A binder for this site on an isochorismatase from Pseudomonadota must cover a nonpolar patch on a helix while accommodating the charged side chains and exposed backbone of the surrounding loops. Burying hydrocarbon is generally favorable, but a polar group stripped of water needs a new partner, and both demands must be met by one small fold, here a minibinder of 72 residues.

Target sequence: MLDLDNARGGFIGSHPFGRRPALVVIDFQRAFTDPDVSPLASDCAPAIAQANRLIQAMRGRGPVVFTVVGYDGNHGDGGCFHRKCPPLKDLVRGSAGCALDERLDYDAATDVLLHKTQASAFFGTPLAAMLAHAGCDAVLIAGCTTSGCVRASAVDAMQHGFPPFVAQDAVTDRSAAQHLSNLIDLKSKYAEVLPTDALLPLLLNPTA

Starting binder sequence: SAELLAVVRAQIAERESDPERGSLPPDDPDDARAVAELLGRALAAGDDDSLQLALDALTQEGLQQVADHLEQ

In the starting model, binder residues Val35, Leu38, Ser50, Leu53, Ala54 and Leu58 lie along the target helix that carries Ala176, Leu180 and Ile184, while binder Leu24 and Asp31 meet its beginning. Each variant changes the incumbent, the best binder so far, and is compared with it. All structures and outcomes come from structure prediction rather than measurement, and real binding may differ.

## Variant 1: Gly46Thr

Gly46 lies in the loop between the binder's second and third helices and has no consistent contact with the target. Changing it to threonine is predicted to disfavor binding, and the starting design remains the incumbent.

The variant cannot be placed reliably on the target, so contacts offer no explanation. The loop may need a backbone conformation that glycine adopts more easily than threonine.

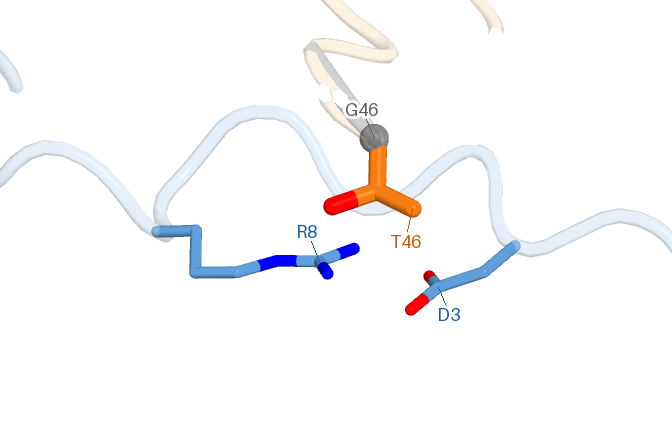
Gly46Thr overlaid on the incumbent's pose near target Asp3 and Arg8, with the old side chain in gray, the new in orange and target residues in blue. These views use one predicted model apiece and draw its polar contacts as dashes; only those that persist from model to model count as bonds in the text.

## Variant 2: Asp27Ser and Asp49Gln

The binder is changed at two aspartates: Asp27, a loop residue that grazes target Arg174, becomes serine, and Asp49, in the third helix and without a regular partner, becomes glutamine. What follows is an enhancement of predicted binding, and both changes are carried forward.

Ser27 still only grazes target Arg174, whereas Gln49 now rests against target Lys187. The added contact is a plausible cause, as is the reduced negative charge, but neither change can be credited separately.

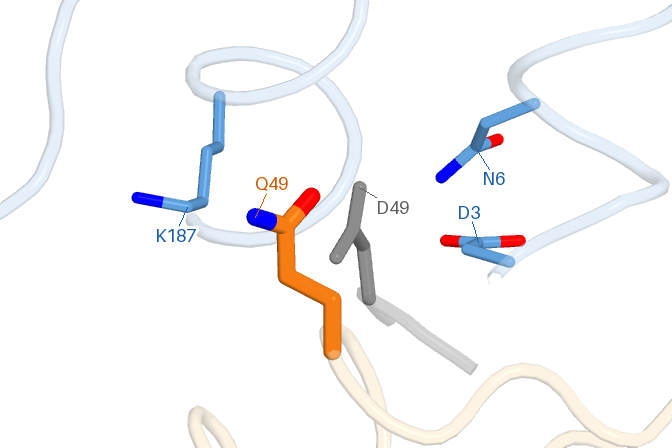
Asp49Gln with target Asp3, Asn6 and Lys187.

## Variant 3: Leu53Asn

Leu53, in the binder's third helix, lies against target Leu183 and Lys187. Replacing it with asparagine greatly weakens predicted affinity, and the incumbent stands.

No dependable bound arrangement emerges. A short, polar amide is probably a poor substitute for leucine against a surface formed by another leucine and the hydrocarbon stem of a lysine.

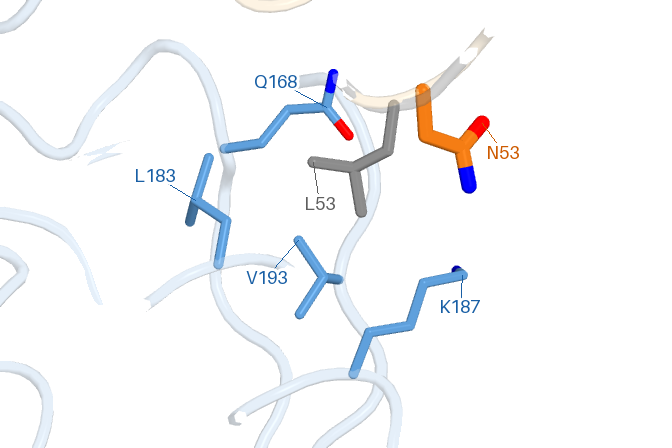
Leu53Asn overlaid on the incumbent's pose, with target Gln168, Leu183, Lys187 and Val193.

## Variant 4: Asp47Phe

Binder loop residue Asp47 touches target Asp3, bringing two negative charges close together. With phenylalanine in its place, the computed verdict on binding is much worse, and the change is discarded.

The model finds no convincing placement for this variant. Although the like-charge pairing is gone, any benefit is presumably outweighed by the difficulty of fitting a large aromatic ring into this polar setting.

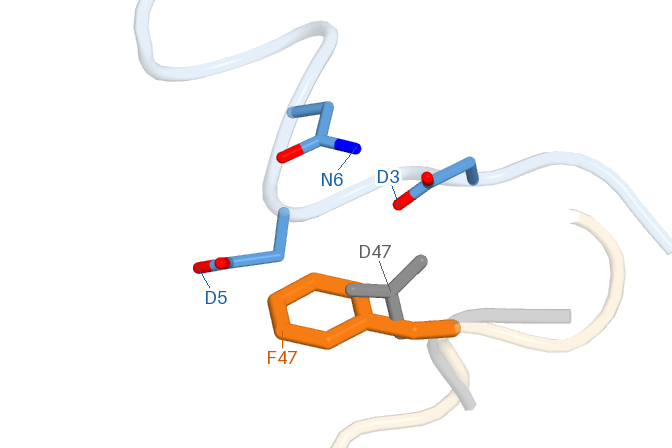
Asp47Phe overlaid on the incumbent's pose, with target Asp3, Asp5 and Asn6.

## Variant 5: Ser50Ala

Ser50, in the binder's third helix, sits against target Ile184. Changing it to alanine has an essentially neutral influence on predicted binding, so serine stays.

Ala50 keeps the contact with target Ile184 and adds one with Leu2. In this incumbent the hydroxyl appears dispensable, and a side chain of similar size serves about as well.

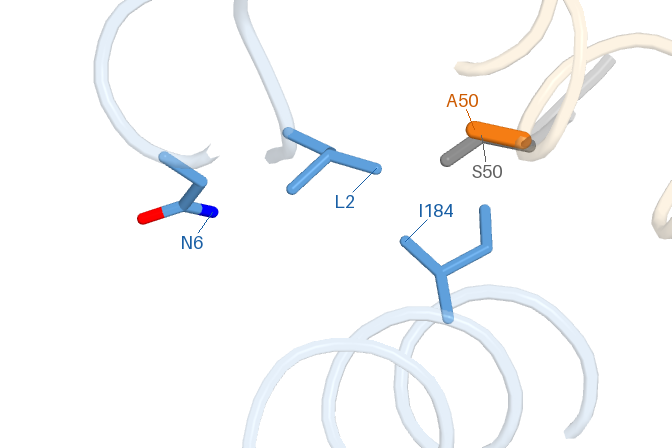
Ser50Ala with target Leu2, Asn6 and Ile184.

## Variant 6: Asp48Glu

The binder's third helix is changed by lengthening Asp48, which touches target Met1, to glutamate. No net effect on binding is predicted, and the incumbent is retained.

Glu48 preserves the charge but has no persistent target contact. The contact with target Met1 therefore seems to contribute little from this position.

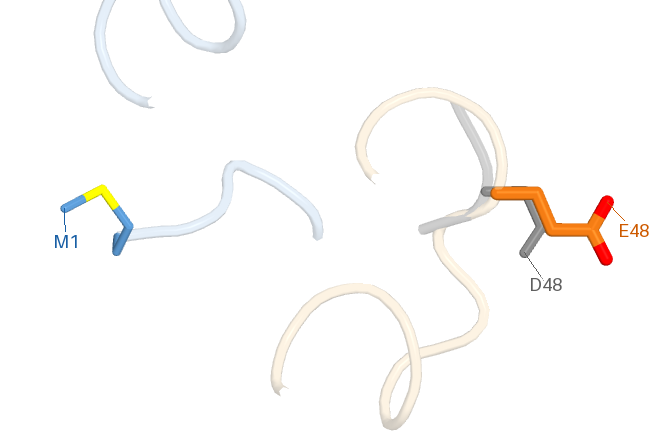
Asp48Glu with target Met1.

## Variant 7: Leu24Ile

Leu24 reaches from a binder loop to target Asp173, Ala176 and His179. Exchanging it for isoleucine greatly improves predicted affinity, and this variant becomes the incumbent.

Ile24 remains against target Ala176 and His179 but no longer meets Asp173, so the contacts alone do not explain the size of the gain. The two residues are isomers, which points to shape. Branching at the beta carbon, next to the backbone, may steady the loop or fit the helix surface more closely.

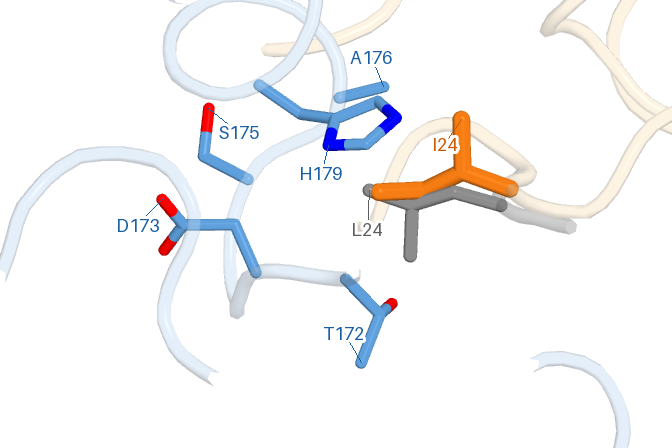
Leu24Ile with target Thr172, Asp173, Ser175, Ala176 and His179.

## Variant 8: Ala54Met

Ala54, in the binder's third helix, touches target Leu180. With methionine here, predicted binding holds about steady, and alanine is kept.

Met54 reaches target Ile184 as well as Leu180, but other contacts shift. Binder Leu38 gives up target Leu180 and Ser181 while gaining Ala177, and binder Leu53 loses target Val193. Binder Asp47 gains a hydrogen bond to the backbone of target Asp3 but also approaches its negative charge. These gains and losses may roughly cancel.

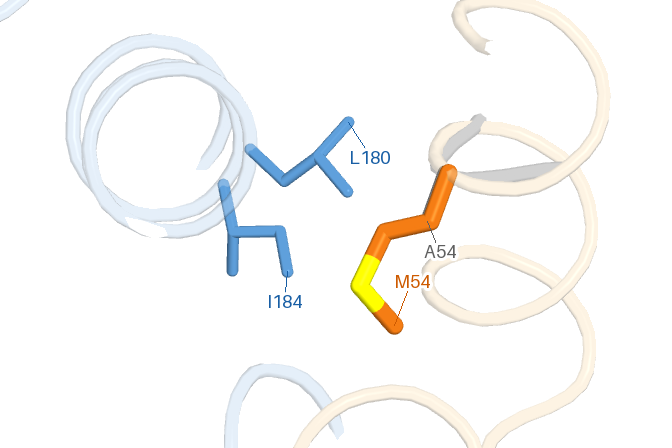
Ala54Met with target Leu180 and Ile184.

## Variant 9: Asp47Ser

In the present incumbent, binder loop residue Asp47 only brushes target Leu4. Changing it to serine is predicted to favor binding, and the change is carried forward.

Ser47 hydrogen bonds to target Asp3 and to the backbone of Leu4, against which it also nestles. Nearby, binder Ala44 and Ala45 meet target Met1, and the backbone of binder Asp48 bonds to target Asp5. A small, neutral hydrogen bond donor probably lets the target's acidic amino-terminal segment settle alongside, in a way that neither a carboxylate nor a bulky ring allows.

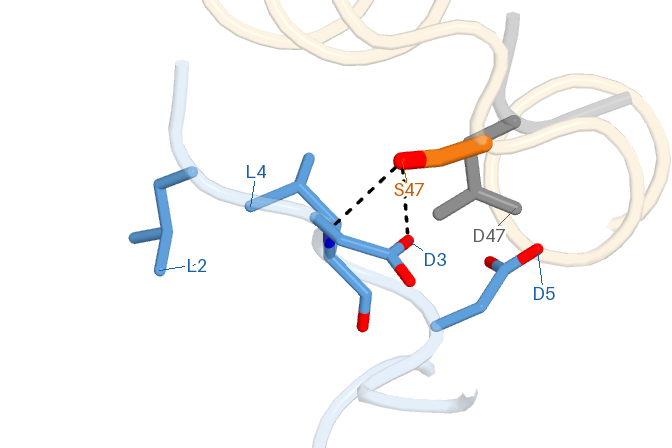
Asp47Ser with target Leu2, Asp3, Leu4 and Asp5.

## Variant 10: Ala44Tyr

The binder is changed near the end of its second helix, where Ala44, resting on target Met1, becomes tyrosine. Essentially no difference in modelled binding follows, and the incumbent stands.

Despite its size, Tyr44 makes only glancing contact with target Met1. The ring seems to be tolerated without adding useful interface.

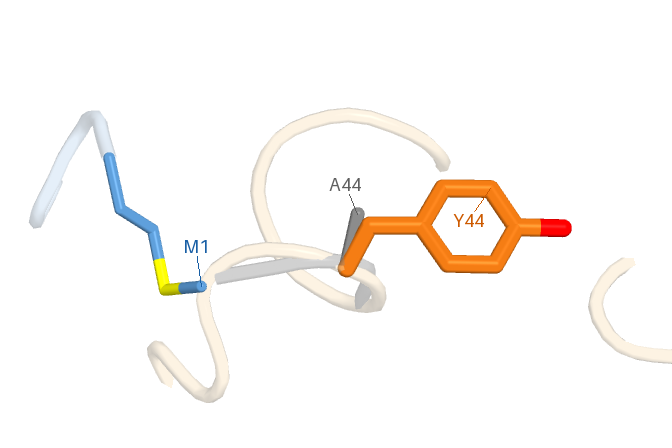
Ala44Tyr with target Met1.

## Variant 11: Ser50Thr

Binder Ser50 now hydrogen bonds to target Asp5 through both its side chain and its backbone, while still touching Ile184. Substituting threonine sharply weakens predicted affinity, so serine is retained.

Thr50 contacts target Leu4 and Ile184 but makes neither bond to Asp5, although it has a hydroxyl. Binder Ala44 and Ala45 lose target Met1, and binder Ser47 loses its bond to target Asp3, while binder Arg41 gains target Leu2. The extra methyl group probably displaces the target's amino-terminal segment.

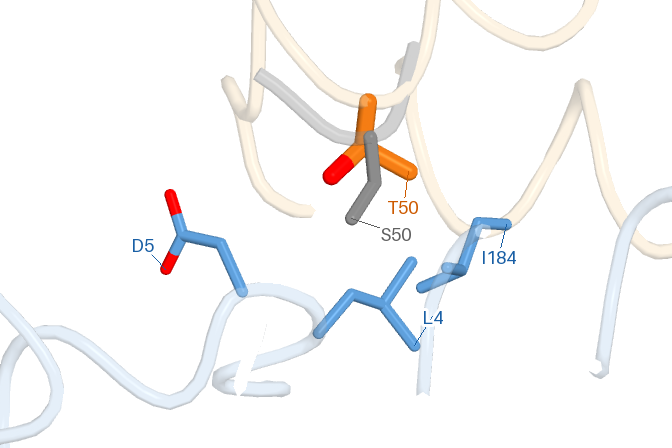
Ser50Thr with target Leu4, Asp5 and Ile184.

## Variant 12: Ser50Ile

The same binder serine, bonded to target Asp5 and touching Ile184, is changed to isoleucine. The verdict on predicted binding is far worse, and the incumbent is unchanged.

Ile50 touches target Leu4, Asp5 and Ile184 without hydrogen bonding. The contacts with target Met1 and the bond from binder Ser47 to target Asp3 again disappear, while binder Ile24 and Ala45 gain target Asp173 and Leu2, respectively. Since both beta-branched residues fare badly and alanine is tolerated, crowding is the likely cause, though the alanine result belongs to an earlier incumbent.

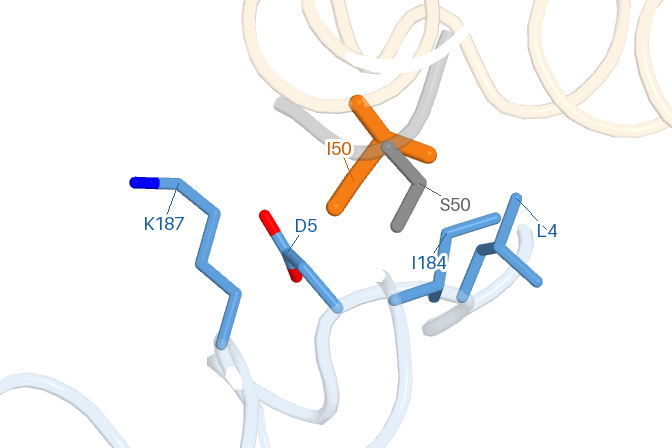
Ser50Ile with target Leu4, Asp5, Ile184 and Lys187.

## Variant 13: Val35Met

Val35, in the binder's second helix, fits against target Ala176, Ala177 and Leu180. Methionine at this position is predicted to disfavor binding strongly, and valine stays.

Met35 touches the same residues, so the loss is not explained by a change of partners. The target's alanines permit a close approach of the two helices, which may suit compact valine better than a long, flexible chain.

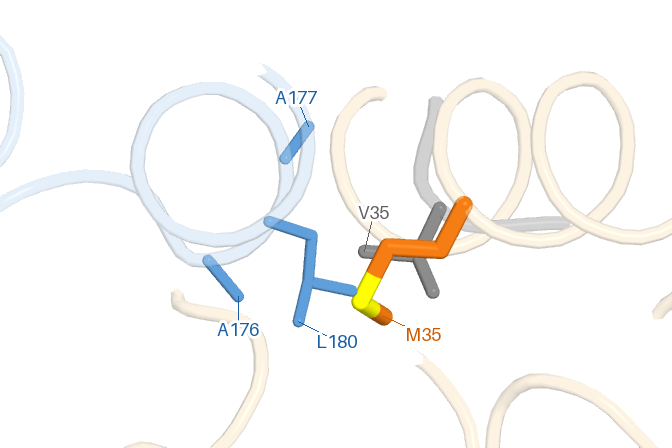
Val35Met with target Ala176, Ala177 and Leu180.

## Variant 14: Ser47Asp and Gln49Asp

The binder is changed by returning two positions to aspartate. In the incumbent, Ser47 bonds to target Asp3 and the Leu4 backbone, while Gln49 touches target Lys187 and bonds through its own backbone to target Asp5. What follows is impairment of predicted binding, and neither change is kept.

Asp47 still touches target Leu4 and bonds to the Asp3 backbone, but Asp49 has no lasting contact. Binder Ala44 and Ala45 lose target Met1, and binder Asp48 loses its backbone bond to target Asp5. Repulsion from the acidic segment is a reasonable inference, consistent with variant 9, although the share due to position 49 is unresolved.

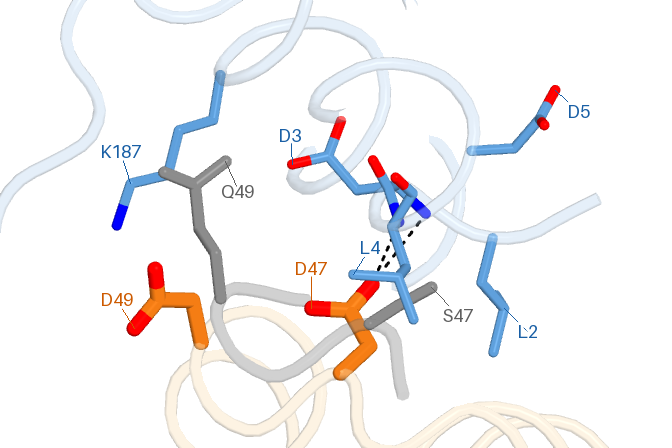
Ser47Asp and Gln49Asp with target Leu2, Asp3, Leu4, Asp5 and Lys187.

## Variant 15: Asp31Leu

Asp31, in the binder's second helix, hydrogen bonds to target Ser175 and to the backbone of Ala176 and Ala177. Replacing it with leucine severely weakens predicted affinity, and aspartate is retained.

The variant has no trustworthy bound geometry. Backbone amides in the first turn of a helix lack partners within it, and a carboxylate can cap them while complementing the helix dipole. Leucine can do neither, which probably accounts for the loss.

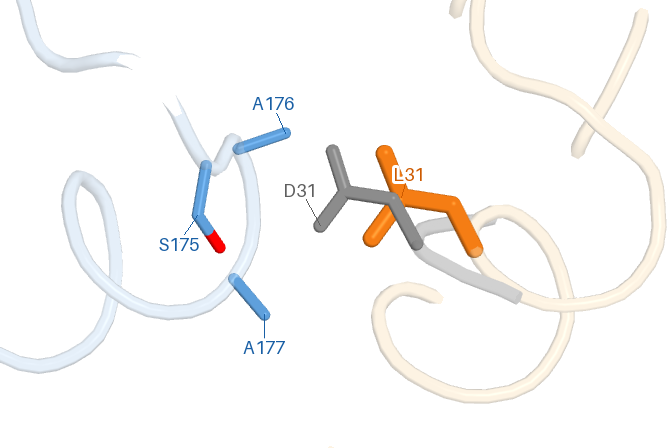
Asp31Leu with target Ser175, Ala176 and Ala177.

## Variant 16: Pro26Phe

Binder loop residue Pro26 lightly touches target Ala176. With phenylalanine in its place, computed binding is worsened, and the incumbent stands.

Phe26 makes fuller contact with target Ala176, binder Pro25 meets target Asp43, and binder Ser27 bonds to the backbone of target Arg174. However, binder Asp31 loses its bonds to target Ser175 and the Ala176 backbone. Adding the ring, or removing proline's rigidity, may rearrange the loop at the expense of the helix cap.

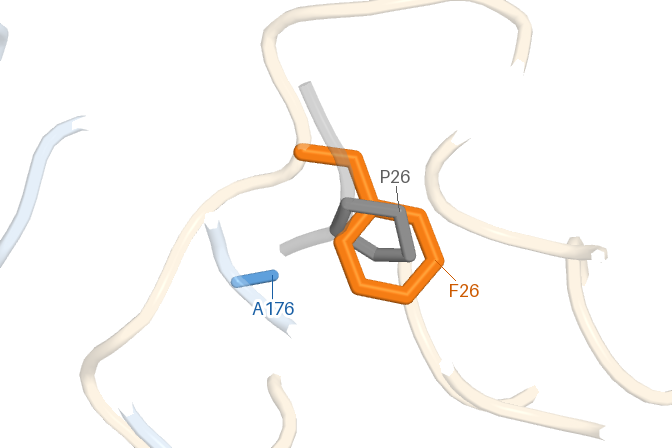
Pro26Phe with target Ala176.

## The preferred design and its interface

The best design of the series carries Leu24Ile, Asp27Ser, Asp47Ser and Asp49Gln. It is predicted to bind far better than the starting design, and its interface is modelled with confidence.

Final binder sequence: SAELLAVVRAQIAERESDPERGSIPPSDPDDARAVAELLGRALAAGSDQSLQLALDALTQEGLQQVADHLEQ

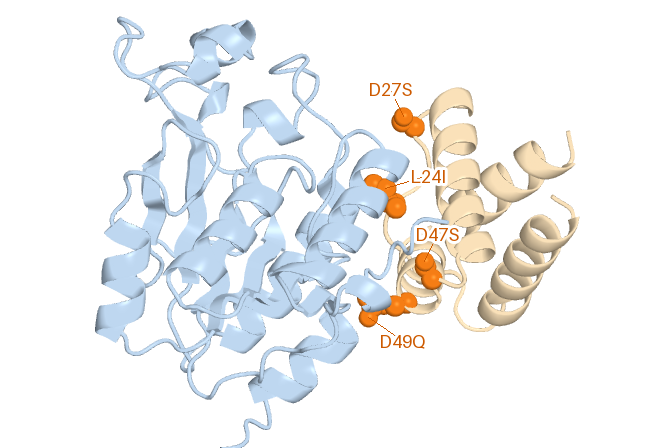
The final complex, with the target in pale blue, the binder in pale orange and the side chains that differ from the start as orange spheres.

Along the target helix, the predictions favor closely fitted nonpolar binder residues: Ile24 against target Ala176 and His179, Val35 against Ala176, Ala177 and Leu180, and Leu53 against Leu183 and Lys187. Binder Leu38 and Leu58 extend this surface but are not varied. At the start of the target helix, the predictions favor a capping carboxylate, supplied by binder Asp31.

Beside the target's acidic amino terminus, they favor small, neutral binder residues, with a hydrogen bonding serine at 47, an unbranched side chain at 50 and glycine at 46. Gln49 suits this arrangement, though its own contribution is not isolated. Extra size at binder positions 44, 48 and 54 brings no predicted gain. The changes to avoid are an acid or an aromatic ring at 47, beta branching at 46 or 50, a long chain at 35, a short polar residue at 53, and those at 26 or 31 that disturb the helix cap.